# Shaping a minibinder for a DUF4240 protein

The target is a DUF4240 domain-containing protein from Bacillales, and the sequence here may be just one domain of it.

Target sequence: MNKQLFKSLDNSKLGWACMSPIMEPLRGKDPILKSQVYSELTPSQQDLFMFYAYYNHAKHSLAEYYWWTAYYLAQPKIWTEIKLRLRNFGDENIVGLLEETEEVLQKWSHPRSMESFDVSVNDLENDSLLRESLSPLYSHFQKITPFTLNQIGIYIRKHPEEFILVETQQQIKENVTNSDYPSS

Starting 63-residue minibinder: MMSYGEILEWVLKELLKEGIPKSAREFLYFFAENRELRNKVPSSEVKKLYEELKKKYPEYFKR

Predicted starting complex, target first:
């Protein structure tokens, strides 16, 4: 990302502008490569990596919020890492919301392993109680995440060195990777 | 509503655009990123779907 674009972007867009050169090449790719790239990130970049790995899918609809939360719940190491990294933003509202969503999925006996993972986006059409339990949580997610995006941007402007995402660094990273993130 | 054979053909066409996965695990990452496929097939059938693709279209799944 060049310096002029960095200065002109809204705070709410700055986080993805910093992370998209790293994360877009990783979509659909080898989880070993994702894990290698992730391990080379700064702690602040790791926070954003986990946030966007969840947010960019969960934001699309109630059905996607459900599916991706269940998907990550089945990968407990990743789910724990998502919650841990979101706490580092100091945004207890989003962490609390994810924990409420986790409690709903536990009541519906969603598994904590990929071997047992059995989820369909159509589950919400077929189970009105599940849909009614998740709907207000997703509405809350939609209401609070604009604040999260803005706070990310504010933090980046105060600590640009933690993101190593000036033009030259970004170009080097773009040539390395092509997948979603790590092995679990 | 698509038949199962139509789903297999459609998936193969998408894989030819994105790259043929070398394992059921790699196919799972394609599956997760493909909302239309997730709308058609529950996650519990991903491994079976991959193996059936290999069986029906072996020429594309070498090594």
């Amino acid at each position: 990302m060049n310096k002029q674009l960095f200065k002109s972007l809204d705070n709410s867009k700055l986080g993805w502008a910093c992370m998209s050169p790293i994360m877009e090449p990783l979509r659909g790719k080898d989880p070993i490569l994702k894990s290698q790239v992730y391990s080379e990130l700064t702690p602040s970049q790791q926070d954003l990596f986990m946030f966007y790995a969840y947010y960019n899918h969960a934001k699309h609809s109630l059905a996607e919020y459900y599916w991706w939360t269940a998907y990550y719940l089945a990968q407990p190491k990743i789910w724990t890492e998502i919650k841990l990294r979101l706490r580092n933003f100091g945004d207890e509202n989003i962490v609390g919301l994810l924990e409420e969503t986790e409690e709903v999925l536990q009541k519906w006996s969603h598994p904590r392993s990929m071997e047992s993972f059995d989820v369909s986006v159509n589950d919400l059409e077929n189970d009105s109680l599940l849909r009614e339990s998740l709907s207000p949580l997703y509405s809350h997610f939609q209401k609070i995440t604009p604040f999260t995006l803005n706070q990310i941007g504010i933090y980046i402007r105060k600590h640009p060195e933690e993101f190593i995402l000036v033009e030259t660094q970004q170009q080097i990273k773009e040539n390395v990777t092509n997948s979603d993130y790590p092995s679990s | 509503m698509m038949s199962y054979g139509e789903i297999l053909e459609w998936v193969l066409k998408e894989l030819l655009k994105e790259g043929i996965p070398k394992s059921a695990r790699e196919f799972l990452y394609f599956f997760a990123e493909n909302r239309e496929l997730r709308n058609k097939v529950p996650s519990s059938e991903v491994k079976k779907l991959y193996e059936e693709l290999k069986k029906k279209y072996p020429e594309y799944f070498k090594r």

The site combines a helical surface, including the target's His57, His60, Glu64, Trp67, Trp68 and Tyr71, with loops around its Arg27 and Phe117. All structures and binding outcomes here come from computer models, and none is measured. Each mutant is made from the best design so far and compared with it.

## Along the binder's helices

Is Tyr29Ile with Glu33Lys predicted to bind better, worse or equally well? The binder's Tyr29 rests on target Pro31, while its Glu33 forms a salt bridge with target Arg27 and a hydrogen bond to His57.

Result: Far worse, in the prediction. No reliable bound arrangement emerges. Lysine may repel the target's Arg27, but the effects of the two changes cannot be separated.

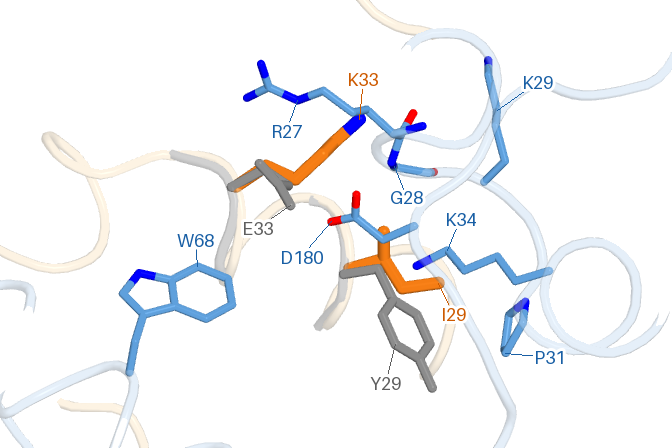
Glu33Lys and Tyr29Ile are laid onto the earlier design's pose near target Arg27 and Pro31, with old side chains gray, new ones orange and target residues blue. Throughout, dashed lines are the polar contacts of just the one model drawn; some don't hold up in repeat predictions, and the text doesn't count them.

Is Glu33Gly with Arg38His a poorer predicted binder? Glu33 pairs with target Arg27, and Arg38, on the binder's third helix, pairs with target Glu64 and lies against Trp67.

Result: Yes, it is predicted to be far poorer. The model cannot place it with confidence. Removing two salt-bridging side chains is a plausible cause, and glycine may also loosen the helix.

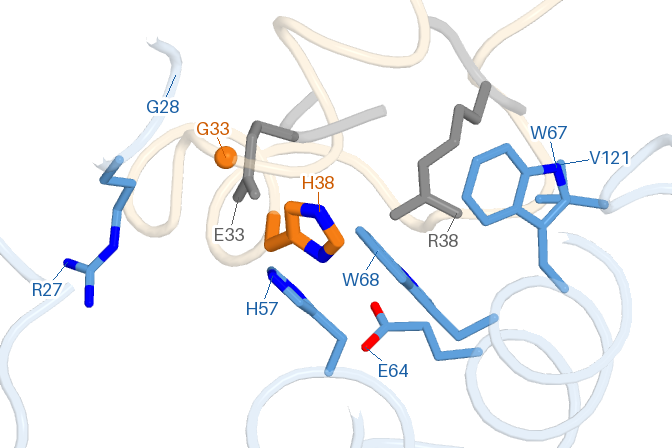
Glu33Gly and Arg38His appear with target Arg27, His57, Glu64 and Trp67.

Is Leu28Phe with Ser43Ala an improvement or a regression in modelled binding? Leu28 touches target Met114. Ser43 lies against target Phe117 and hydrogen-bonds to the backbone there and at Val119.

Result: A predicted improvement, and both changes carry forward. Phe28 reaches the target's Tyr71, Met114 and Phe117, while Ala43 keeps the Phe117 contact without the hydrogen bonds. Elsewhere, binder Tyr29 gains contact with target Gly28, and binder Glu33 adds packing and a backbone hydrogen bond to Arg27. The larger ring may fill a hydrophobic patch better, though neither change is tested alone.

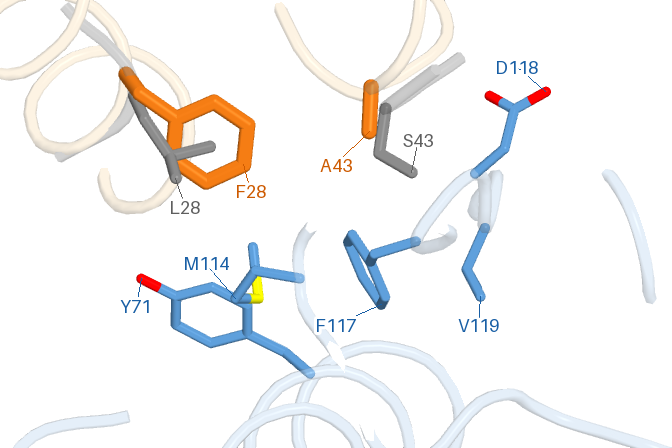
Leu28Phe and Ser43Ala appear with target Tyr71, Met114, Phe117 and Val119.

## Beside the target's Arg27 loop

With Tyr29Leu, would the binder be expected to hold on more firmly? Tyr29, on its second helix, now sits against target Gly28 and Pro31.

Result: No, less firmly, according to the model. Leu29 only grazes target Tyr71, and binder Glu33 loses its added contacts with Arg27. Leucine seems unable to cover the loop as the ring does.

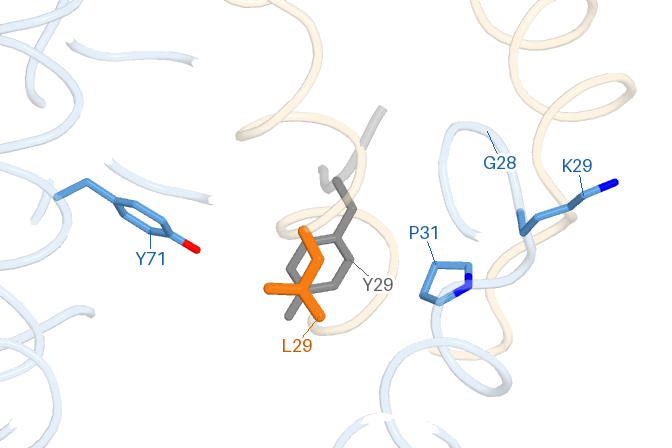
Tyr29Leu is shown with target Gly28, Pro31 and Tyr71.

Might Tyr29His be expected to bind more poorly? It replaces the same ring that meets target Gly28 and Pro31.

Result: No, predicted binding is similar, so tyrosine stays. His29 keeps both contacts, suggesting that a smaller polar ring can do the same job. Binder Glu26 gains contact with target Asp30, while binder Glu33 loses its backbone hydrogen bond to Arg27.

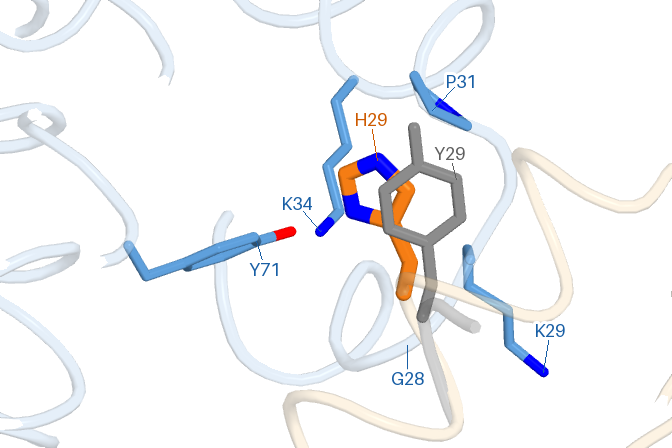
Tyr29His is shown with target Gly28, Pro31 and Lys34.

How does Arg25His with Phe30Gln stack up against the best design so far? Arg25 forms a salt bridge with target Asp30, and Phe30 just brushes target Gly28.

Result: Roughly level in computed binding, and neither change is kept. His25 has no lasting target contact, and Gln30 remains marginal. Both positions appear to contribute little.

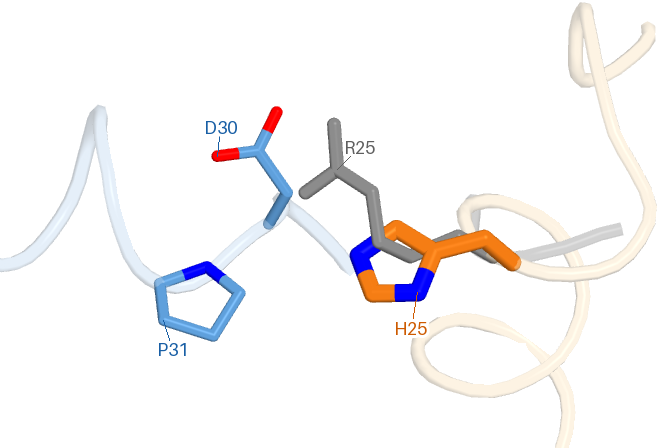
Arg25His appears with target Asp30 and Pro31.

Does Arg25Asp alone make a better, worse or equivalent predicted binder? It reverses the charge that pairs with target Asp30.

Result: Equivalent in the prediction, so arginine stays. Asp25 makes no consistent contact with the target. The salt bridge seems dispensable, perhaps because water competes for the charges.

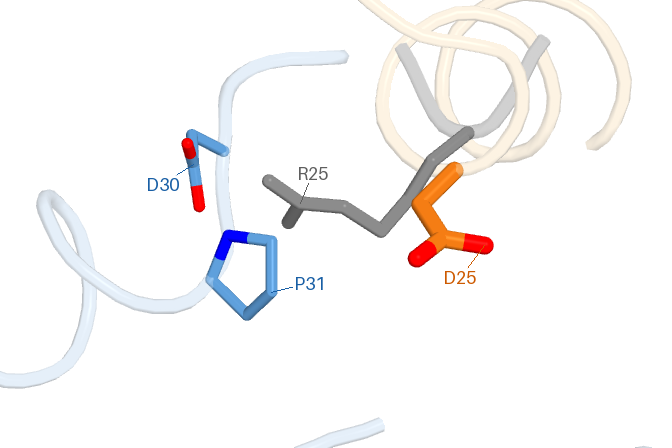
Arg25Asp appears with target Asp30 and Pro31.

## The target's Phe117 loop and helical surface

Is Glu26Asp with Ala43Leu predicted to be a poorer binder? Glu26 sits near the similarly charged target Asp30, and Ala43, on the binder's fourth helix, touches target Phe117.

Result: Yes, far poorer by computation, with no dependable pose. Leucine may be too bulky beside the target loop, although aspartate, which favors helices less than glutamate does, could also contribute.

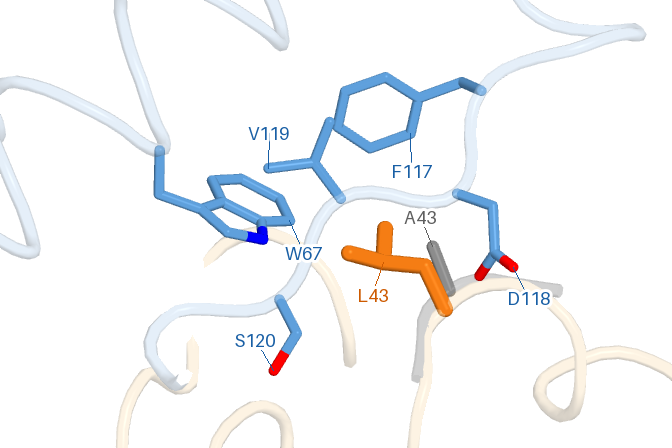
Ala43Leu is laid onto the earlier design's pose near target Phe117, Asp118 and Val119.

For modelled binding, is Arg35Gln an improvement or a regression? Arg35, on the binder's third helix, lies against target His60 and Glu64, with a hydrogen bond to the first and a salt bridge to the second.

Result: A predicted regression. Gln35 still touches Glu64 but loses the salt bridge and the His60 contacts. It probably lacks both the charge and the reach this spot favors.

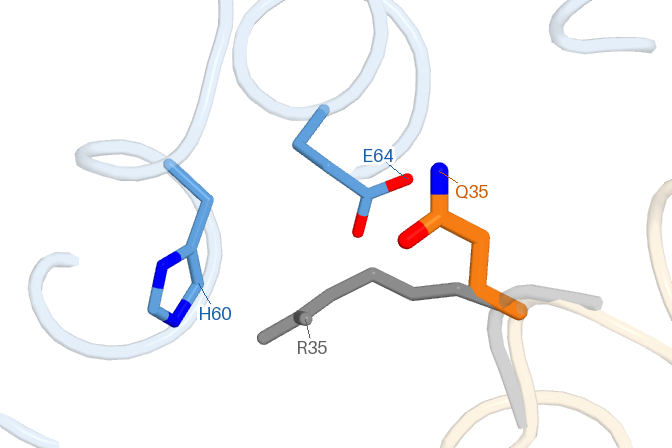
Arg35Gln is shown with target His60 and Glu64.

Would Ala32Phe give the binder a firmer predicted hold? Ala32, on its second helix, nestles against target Trp67, Trp68 and Tyr71.

Result: No, the predicted hold is far weaker. The model finds no convincing way to seat this mutant. The target's aromatic cluster likely leaves room for a methyl group but not another ring.

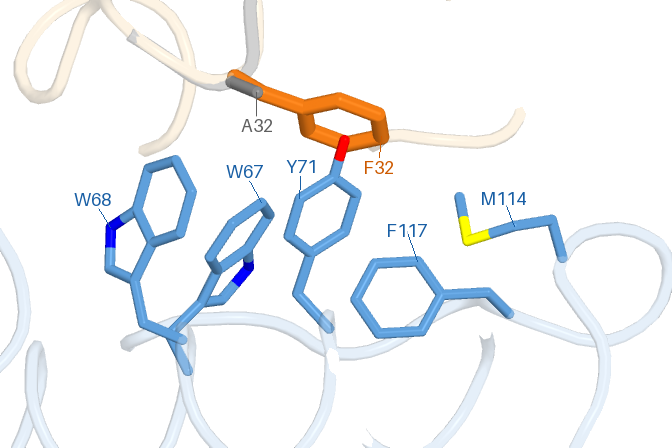
Ala32Phe is shown with target Trp67, Trp68 and Tyr71.

Should we expect poorer binding from Glu26Asp with Arg35Pro? Glu26 neighbors target Asp30, while Arg35 engages target His60 and Glu64.

Result: Yes, far poorer binding is expected, and the pose is uncertain. Proline cannot make arginine's polar contacts and may distort the third helix. Glu26Asp is never tested alone, so its share remains unknown.

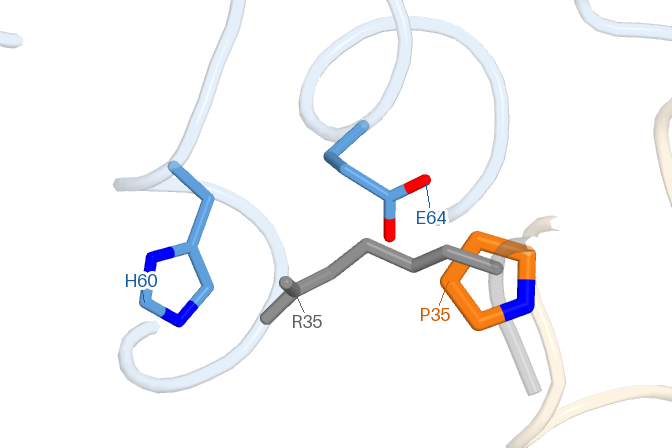
Arg35Pro appears with target His60 and Glu64.

How does Ala32Leu compare with the best design so far? It replaces the methyl group that meets target Trp67, Trp68 and Tyr71.

Result: Far behind on predicted binding. Leu32 touches the same rings, and binder Arg38 even gains contact with Trp68, so the contacts alone do not explain the drop. Crowding would fit both this outcome and that of phenylalanine.

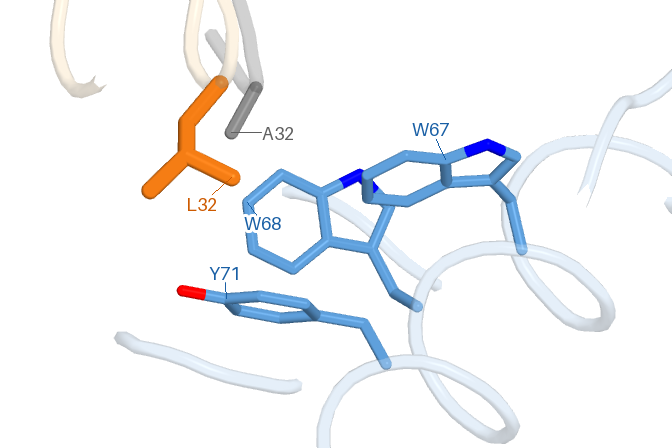
Ala32Leu appears with target Trp67, Trp68 and Tyr71.

Is Arg35Met better, worse or equivalent in computed binding? The arginine it replaces bonds to both His60 and Glu64 of the target.

Result: A worse predicted binder. Met35 retains only packing against Glu64. Binder Tyr29 also loses target Gly28, and binder Glu33 loses its backbone hydrogen bond to Arg27. As with glutamine, a flexible neutral side chain seems a poor substitute for a charged one.

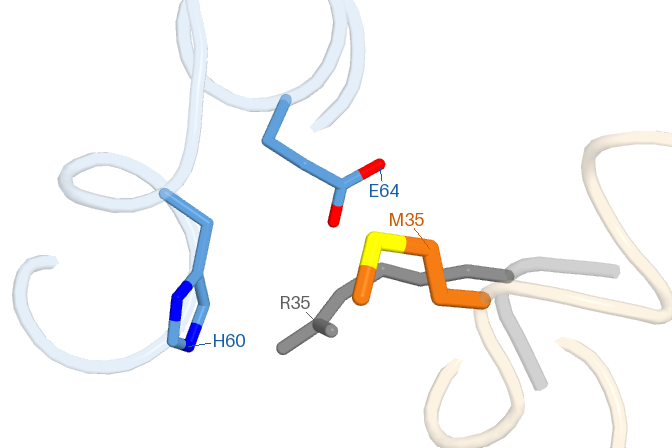
Arg35Met is shown with target His60 and Glu64.

## Across the binder's second helix

Is Arg25Asp with Phe31Tyr a poorer binder in the model? Arg25 pairs with target Asp30, and Phe31 now only skims target Trp67.

Result: No, it is predicted to bind better, and both changes carry forward. Asp25 has no stable target contact, Tyr31 still only skims Trp67, and binder Glu33 loses its backbone hydrogen bond to Arg27. Because Arg25Asp alone is level, the gain probably comes from Tyr31 or the combination. The contacts do not reveal why.

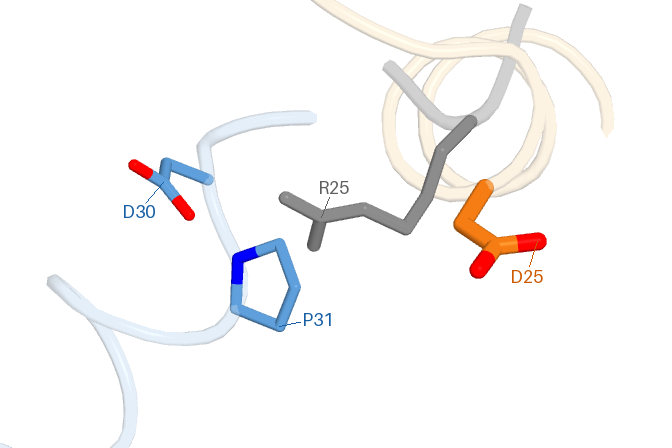
Arg25Asp is shown beside target Asp30 and Pro31.

Does Glu26Val with Phe28Ala improve predicted binding or set it back? Glu26 lies near the negative charge of target Asp30, and Phe28 contacts target Tyr71, Met114 and Phe117.

Result: A large predicted setback, with no trustworthy pose. Losing the ring likely leaves the hydrophobic patch unfilled, but valine may also weaken the helix, so the cause could be shared.

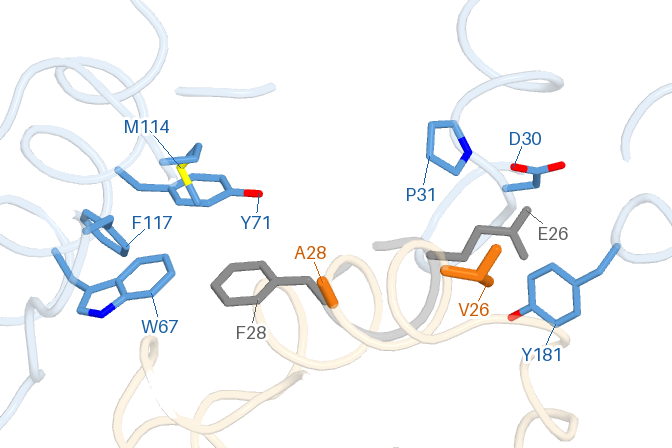
Phe28Ala and Glu26Val appear with target Asp30, Tyr71, Met114 and Phe117.

With Tyr29Glu, would the modelled binder hold on more firmly? In the best design so far, Tyr29 rests on target Pro31.

Result: Yes, a firmer hold is predicted, and the change is kept. Glu29 lies against the target's Gly28, Lys29 and Pro31, forms a salt bridge with its Lys34 and hydrogen-bonds to its Tyr71. Binder Glu26 gains packing on target Lys29 and Asp30, as does binder Glu33 on target His57. Glutamate apparently covers the loop, as tyrosine and histidine do, while adding polar bonds that leucine cannot make.

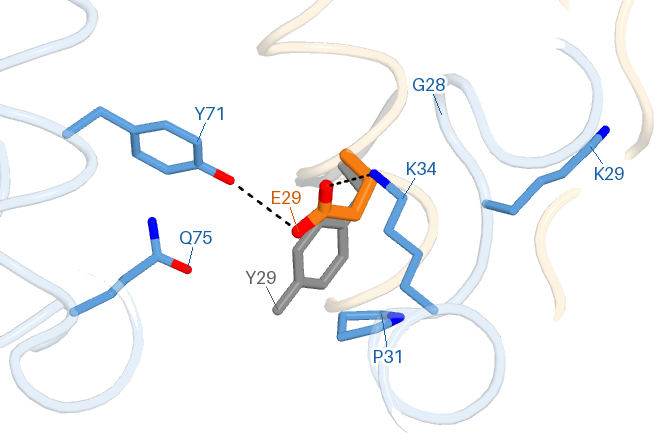
Tyr29Glu appears with target Gly28, Lys29, Pro31, Lys34 and Tyr71.

## The whole interface

The best design overall carries Arg25Asp, Leu28Phe, Tyr29Glu, Phe31Tyr and Ser43Ala. It is predicted to bind far better than the start, and its interface is modelled with confidence.

Final sequence: MMSYGEILEWVLKELLKEGIPKSADEFFEFYAENRELRNKVPASEVKKLYEELKKKYPEYFKR

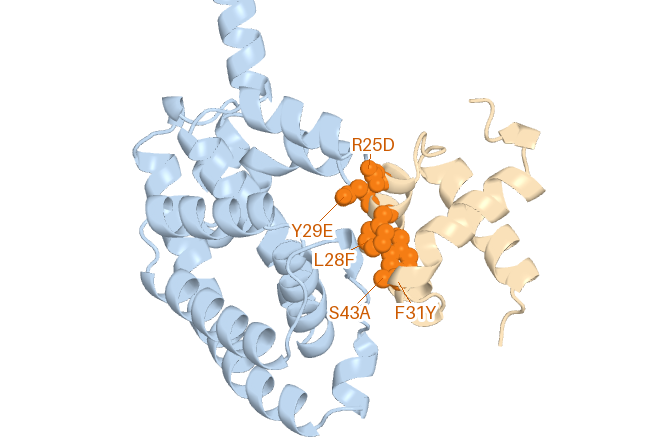
The final complex shows the target in pale blue and the binder in pale orange, with side chains that differ from the start as orange spheres.

The predictions favor a closely fitted hydrophobic center. That means a small alanine at binder position 32 against the target's Trp67, Trp68 and Tyr71. It also means phenylalanine at 28 and alanine at 43, supported as a pair, around the target's Phe117.

Around that center, they favor complementary charges: binder Glu29 for target Lys34, binder Glu33 for target Arg27, and binder Arg35 and Arg38 for target Glu64. Single changes support the choices at 29 and 35, whereas the evidence at 33 and 38 comes from paired changes. Binder position 25 tolerates either charge, and tyrosine at 31 may help.

On these predictions, a binder should avoid bulk at 32 and possibly 43, leucine at 29, neutral replacements at 35, and probably the loss of the ring at 28.